User: The target is a ThiS family protein from unclassified Bacteroidota, possibly just one domain of it, and the binder is a nanobody.

Target sequence: MASVKLVFFSAAAEATGFSEEQKVAVDTDSIRTELNLQFPNLGKLNYAIAVNHKLVNGNFLLADGDVVAILPPFSGG

Starting design: QVQLVESGGGLVQAGDSLRVSCAGSGFTFSKYVLGWFRQAPGKEREFVASILPEDYDLYADSVRGRFTISRDNAESMMYLQMNSLKPEDTAVYYCAATLPWGVGLDEESIYDYWGQGTQVTVSS

In silico complex, binder last:
Amino acid sequence: MASVKLVFFSAAAEATGFSEEQKVAVDTDSIRTELNLQFPNLGKLNYAIAVNHKLVNGNFLLADGDVVAILPPFSGG
Amino acid sequence: QVQLVESGGGLVQAGDSLRVSCAGSGFTFSKYVLGWFRQAPGKEREFVASILPEDYDLYADSVRGRFTISRDNAESMMYLQMNSLKPEDTAVYYCAATLPWGVGLDEESIYDYWGQGTQVTVSS
Repeated sequence: MASVKLVFFSAAAEATGFSEEQKVAVDTDSIRTELNLQFPNLGKLNYAIAVNHKLVNGNFLLADGDVVAILPPFSGG
Repeated sequence: QVQLVESGGGLVQAGDSLRVSCAGSGFTFSKYVLGWFRQAPGKEREFVASILPEDYDLYADSVRGRFTISRDNAESMMYLQMNSLKPEDTAVYYCAATLPWGVGLDEESIYDYWGQGTQVTVSS
């Protein structure tokens, strides 16, 4: 388990009410599951996850001090 | 209509720095996801970096720590600062733009608009 900083952008910040939050988690799959359950409006978004400026396309094991960005889709137009 | 035009490419030595630029027109620059891709001879075009409307930047592993993407929305310019250049960085560099969707930001298929490319050559 790792202590990480979540950073919420745009609609993700609106949906959670936070710009950032500390969290303990094992991996990015568990982050998705917990966030979607805790914040239903965030769970409705098709967001991407980046760890330390790298886009994560699968499950990524977290390390202490990682910065996890929650990147929602932006509206077109 | 949307247009993207790259500039600043050239021939440099390994270890040098170079900045390439992308001028955009015909769209609201600040609303778009912007990206840099590159294509070396005989290879598929690959992701280099992208920057979101909130200025969150993303990088391919091969360039992270050496390259920096940035944008100036007032001037409709995007930049790629390339430091510690290596011969394997030799490629045509393309700027790209799209209205964002939440996935696949490192995949060329999501980008709707492309420039014509600028050549960067790094000699050993």

How does this design sit?

Advisor: All structures and binding outcomes here are computed, not measured. Numbering runs sequentially along each chain.

CDR2 makes most of the contacts. Its Tyr56 lies against the target's Phe9, Ala50, His53, Ala69 and Leu71, while binder residues Leu52, Pro53 and Glu54 gather around target Phe74. Binder Asp57 and Tyr59 hydrogen-bond to target His53, and framework Asp61 forms a salt bridge with target Lys54. From CDR3, Leu99, Pro100 and Asp106 touch the target's Gly76, Phe74 and Leu55, respectively.

User: The first step substitutes L58P in the binder's CDR2. Is it an upgrade?

Advisor: No, a large predicted downgrade. Leu58 rests against target His53, but the proline variant has no reliable pose. Proline may distort the backbone between Asp57 and Tyr59, which both bond to that histidine.

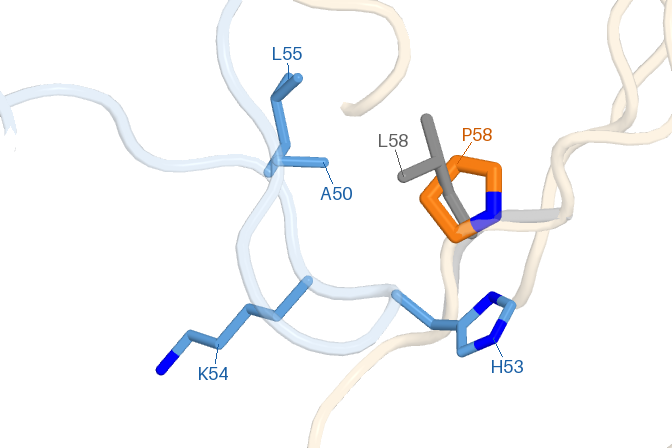
L58P overlaid on the earlier pose near His53 and Leu55, with the old side chain gray, the new one orange and target residues blue. These views use one predicted model apiece and draw its polar contacts as dashes; the description keeps to bonds found in a majority of the models.

User: Does the E54I variant, also in CDR2, bind more tightly than the starting design?

Advisor: Yes, it is predicted to bind more tightly. Glu54 touches target Phe9 and Phe74 and hydrogen-bonds to Ser10. Isoleucine keeps both rings and gives up those bonds, while binder Leu58 leaves His53. A hydrophobic side chain probably suits these aromatic neighbours better than a charge does. This becomes the current lead.

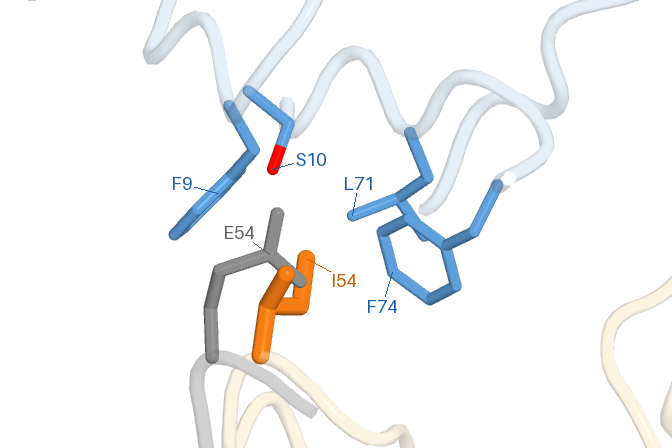
E54I beside target Phe9, Ser10, Leu71 and Phe74.

User: With P100K in CDR3, is the binder stronger or weaker than the current lead?

Advisor: Stronger, by prediction, so the substitution joins E54I in the current lead. Pro100 touches target Phe74, whereas lysine has no consistent partner. Elsewhere, binder Trp101 gains target Ala48, and binder Arg64 loses His53. Removing proline may let the loop seat Trp101 better, though the contacts do not settle this.

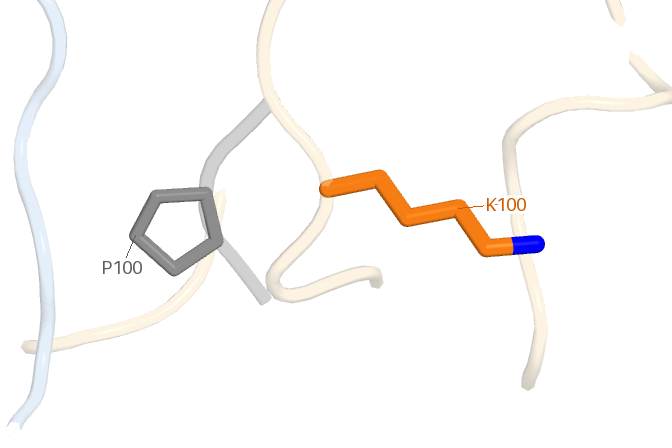
P100K with the old binder overlaid on the new pose, and no target residue close enough to draw.

User: Does Y56S in CDR2 weaken or strengthen the grip?

Advisor: It weakens the predicted grip greatly. Tyr56 covers a largely hydrophobic target patch and hydrogen-bonds to the backbone of His53. Serine is probably too small to fill that space, and no dependable pose emerges.

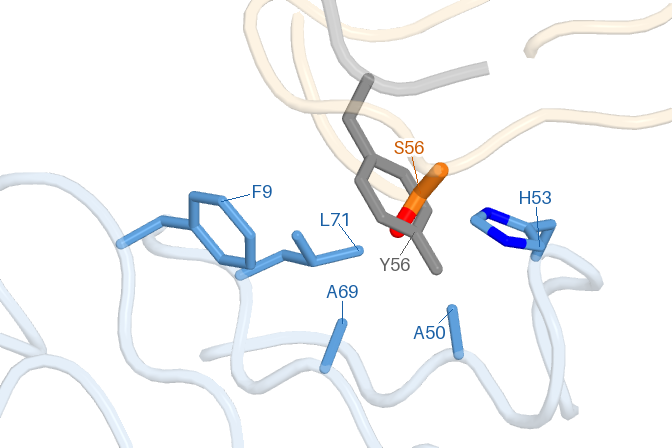
Y56S with target Phe9, Ala50, His53, Ala69 and Leu71.

User: True or false: relative to the current lead, W101L in CDR3 favors binding.

Advisor: False; it is predicted to disfavor binding. Trp101 spans the target's Ala48, Leu71, Pro72, Pro73 and Phe74 and hydrogen-bonds to the Asn46 backbone. Leucine keeps only Pro73 and Phe74, consistent with its smaller surface and lack of a side-chain donor.

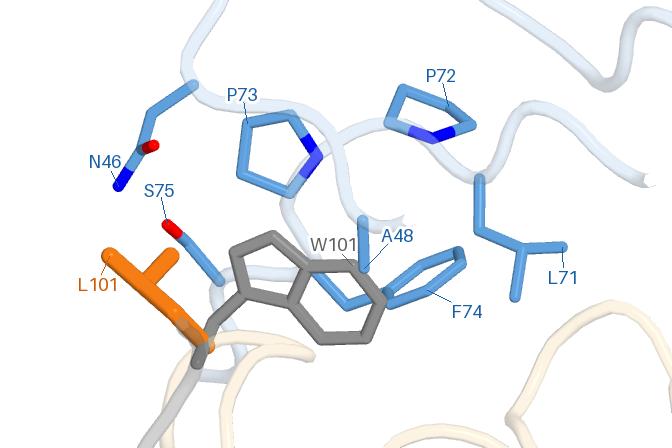
W101L among target Asn46, Ala48, Leu71, Pro72, Pro73 and Phe74.

User: Is L58G an upgrade?

Advisor: No, a steep downgrade in the predictions. In the current lead, Leu58 leans on target Leu55, and with glycine the binder cannot be placed with confidence. Glycine removes that hydrophobic contact and may loosen the backbone.

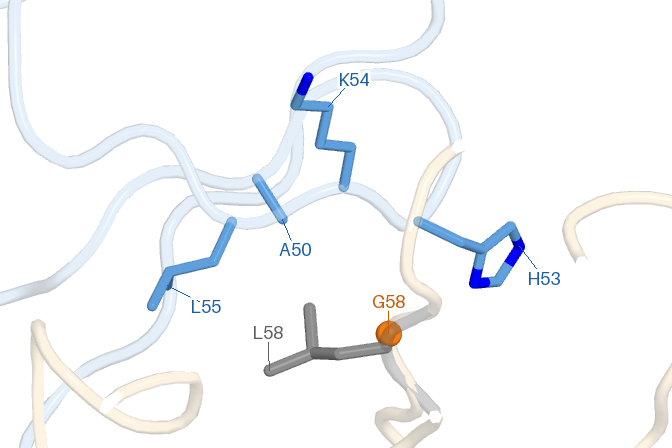
L58G overlaid on the earlier pose, near target His53 and Leu55.

User: Does I54E, restoring the original residue, bind more tightly than the current lead?

Advisor: No, less tightly, as modelled. Glutamate keeps target Phe9 and bonds to the Ser10 backbone but loses Phe74. Binder Trp101 also loses Ala48, Leu71 and Pro72. New contacts from binder Leu58, Leu99 and Val103 to target His53, Phe74 and Asn46, respectively, apparently do not compensate.

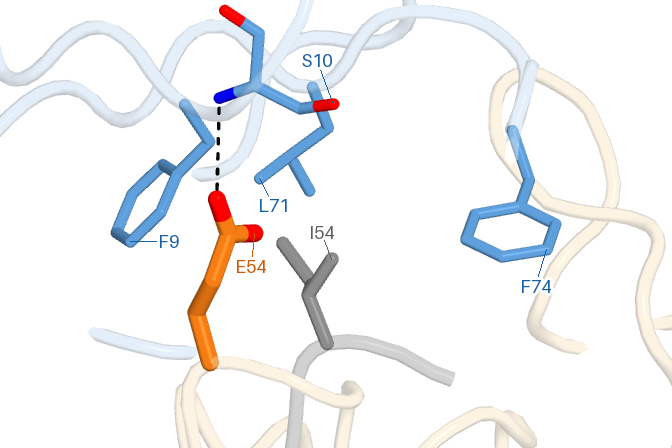
I54E beside target Phe9, Ser10 and Phe74.

User: Is the I54D variant a stronger or weaker binder?

Advisor: Much weaker, by prediction. Aspartate holds target Phe9 but not Phe74, and although binder Leu58 regains His53, Trp101 again loses Ala48, Leu71 and Pro72. This shorter acid plausibly brings charge beside the ring without glutamate's compensating bond to Ser10.

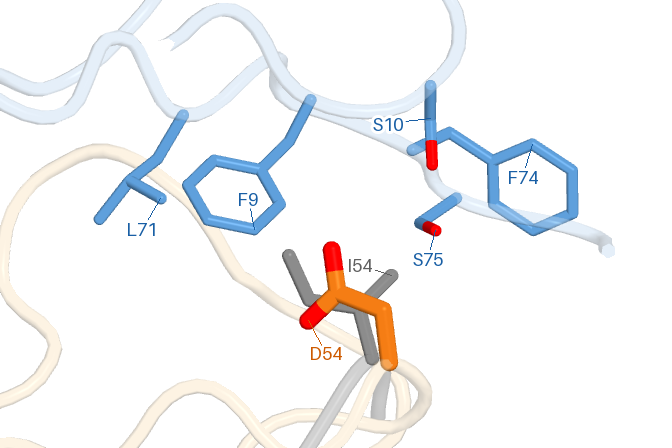
I54D beside target Phe9, Ser10 and Phe74.

User: Does Y56K weaken or strengthen the grip?

Advisor: It sharply weakens the computed grip, leaving no trustworthy pose. Lysine has length, but it would replace the flat ring against target Phe9, Ala69 and Leu71 with a thin chain and a charge that is costly to bury.

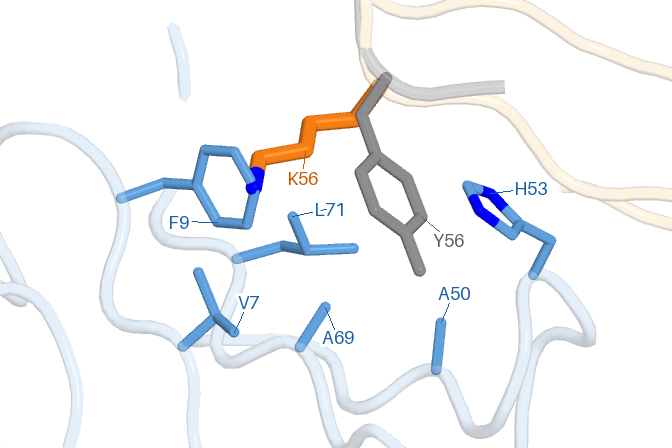
Y56K overlaid on the earlier pose, near target Phe9, Ala69 and Leu71.

User: True or false: L58H favors binding.

Advisor: False; it is expected to disfavor binding heavily. Histidine still touches target Leu55, as leucine does, while binder Asp106 loses its contact there. A polar ring may fit this spot poorly, but the contacts do not explain so large a drop.

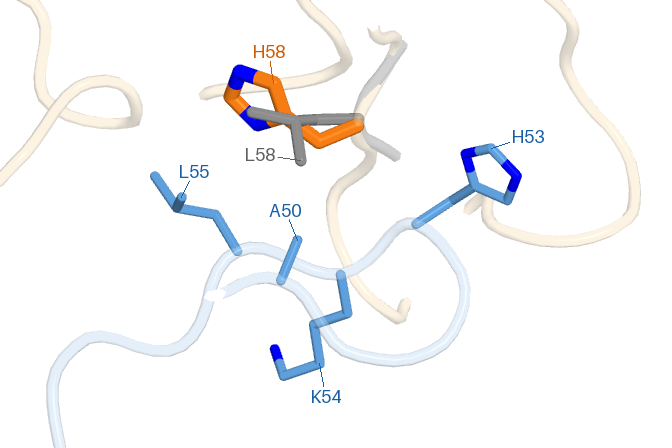
L58H near target His53, Lys54 and Leu55.

User: Is Y56N an upgrade?

Advisor: No, a major predicted downgrade, with no convincing pose. Asparagine can form hydrogen bonds, but it is short and polar, and probably leaves bare the target surface that tyrosine covers around Phe9 and Leu71.

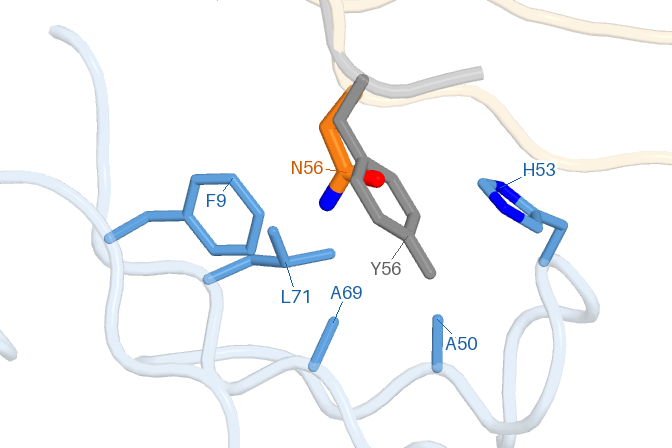
Y56N overlaid on the earlier pose, near target Phe9, His53 and Leu71.

User: Does L105P in CDR3 make binding tighter?

Advisor: No, predicted binding is less tight. Leu105 only grazes target Leu55, and proline makes fuller contact, but binder Trp101 loses Ala48 and Leu71. The proline may reshape the loop at the tryptophan's expense.

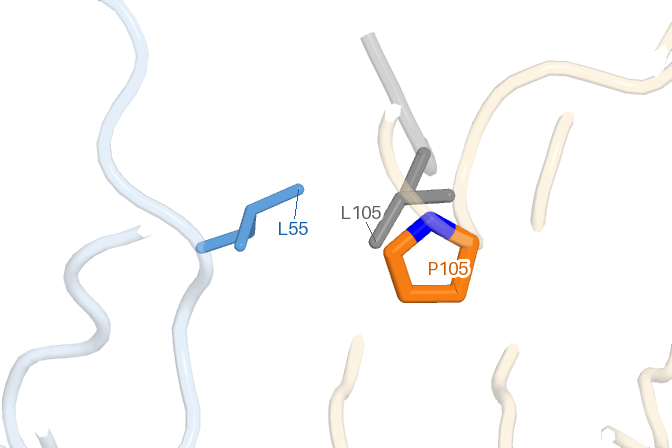
L105P next to target Leu55.

User: Is the D106E variant, also in CDR3, stronger or weaker?

Advisor: Weaker, as computed. Asp106 touches target Leu55 and hydrogen-bonds to Asn57, whereas glutamate keeps only Leu55. The charge is unchanged, so the extra length probably misplaces the carboxylate.

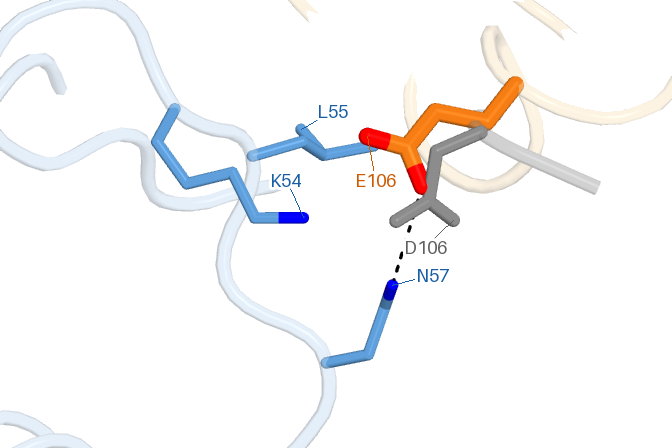
D106E near target Lys54, Leu55 and Asn57.

User: Does G104R in the same loop weaken or strengthen the grip?

Advisor: It weakens the modelled grip. The Gly104 backbone hydrogen-bonds to target Asn57. Arginine loses that bond and just brushes Leu55, while binder Trp101 loses Ala48. Glycine may allow a bend that a bulky residue resists.

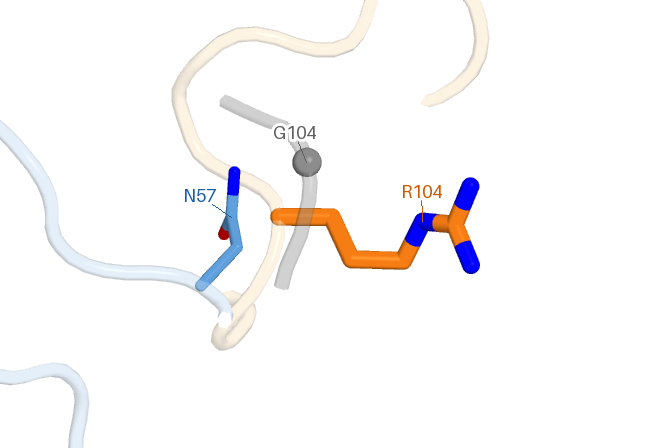
G104R beside target Asn57.

User: True or false: Y56L favors binding.

Advisor: False; the prediction disfavors it strongly and offers no reliable pose. Leucine is hydrophobic like much of the target patch, so that alone seems insufficient. It lacks tyrosine's reach, flat ring and hydrogen-bonding hydroxyl.

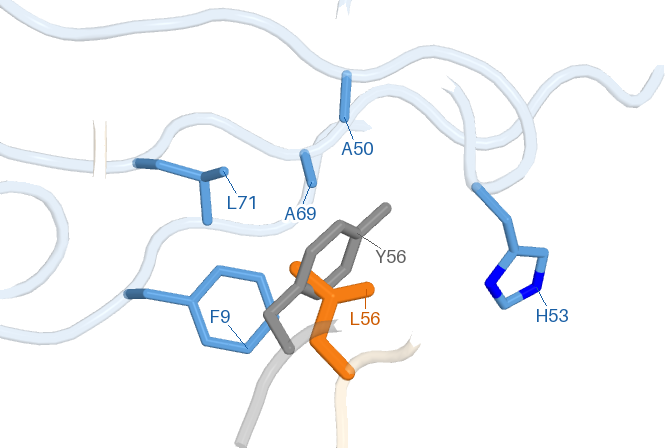
Y56L with target Phe9, Ala50, His53, Ala69 and Leu71.

User: Is V103P in CDR3 an upgrade?

Advisor: Yes, a predicted upgrade, and it is carried into the current lead. Val103 has only a glancing contact with target Asn57, and proline makes no lasting one. Contacts do not explain the gain, though proline might stiffen the loop in a useful shape.

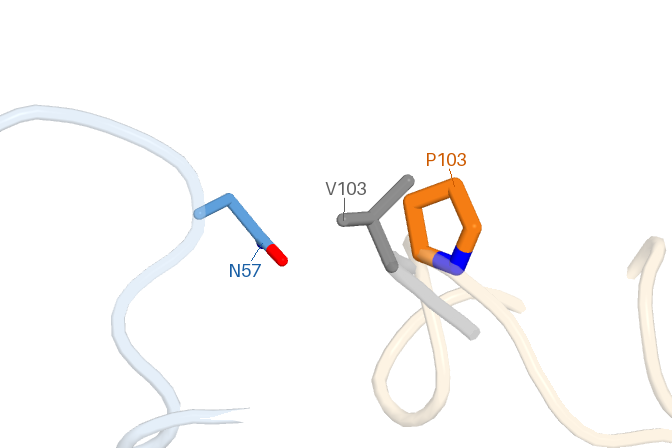
V103P near target Asn57.

User: Does the Y56R variant bind more tightly than this lead?

Advisor: No, far less tightly, by prediction. Tyr56 still covers target Phe9, Ala50, His53, Ala69 and Leu71, while the arginine variant has no credible pose. Arginine is large and flat at its tip, but its charge probably suits this patch poorly.

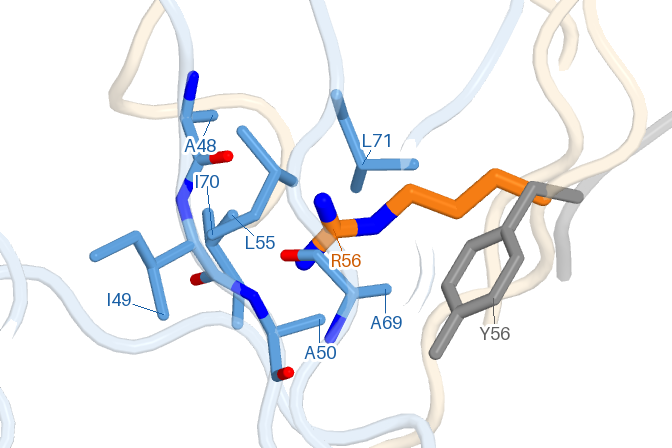
Y56R overlaid on the earlier pose, near target Ala50, Ala69 and Leu71.

User: Which design is best overall?

Advisor: The one carrying E54I, P100K and V103P. It is predicted to bind far better than the start, with moderate confidence in its interface.

Final design: QVQLVESGGGLVQAGDSLRVSCAGSGFTFSKYVLGWFRQAPGKEREFVASILPIDYDLYADSVRGRFTISRDNAESMMYLQMNSLKPEDTAVYYCAATLKWGPGLDEESIYDYWGQGTQVTVSS

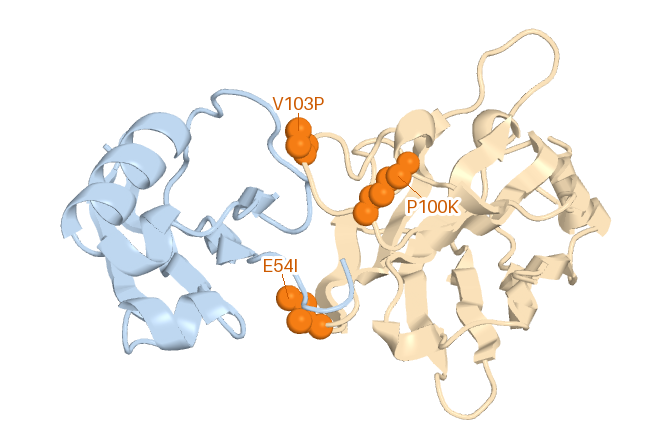
The final complex, with the target pale blue, the binder pale orange and side chains that differ from the start as orange spheres.

User: What does this target want from a binder?

Advisor: The predictions favor two aromatic anchors on the binder: Tyr56 on the target's Phe9, Ala50, His53, Ala69 and Leu71, and Trp101 across Tyr47, Ala48 and Leu71 through Phe74. Small, polar, positively charged and aliphatic replacements for Tyr56 all fare much worse, though other aromatics are untested. Shrinking Trp101 to leucine also costs.

Around these anchors, they favor hydrophobic isoleucine over an acid at binder position 54, beside target Phe9, and leucine over proline, glycine or histidine at 58, beside target Leu55. Binder Asp57 and Tyr59 keep their bonds to target His53, and Asp61 its salt bridge to Lys54, though no step tests them.

In CDR3, they favor short Asp106 for bonding to target Asn57, and Lys100 and Pro103, which perhaps act through loop shape. They argue against arginine at 104, proline at 105 and, more generally, substitutions that pull Trp101 away from the target's Ala48 and Leu71.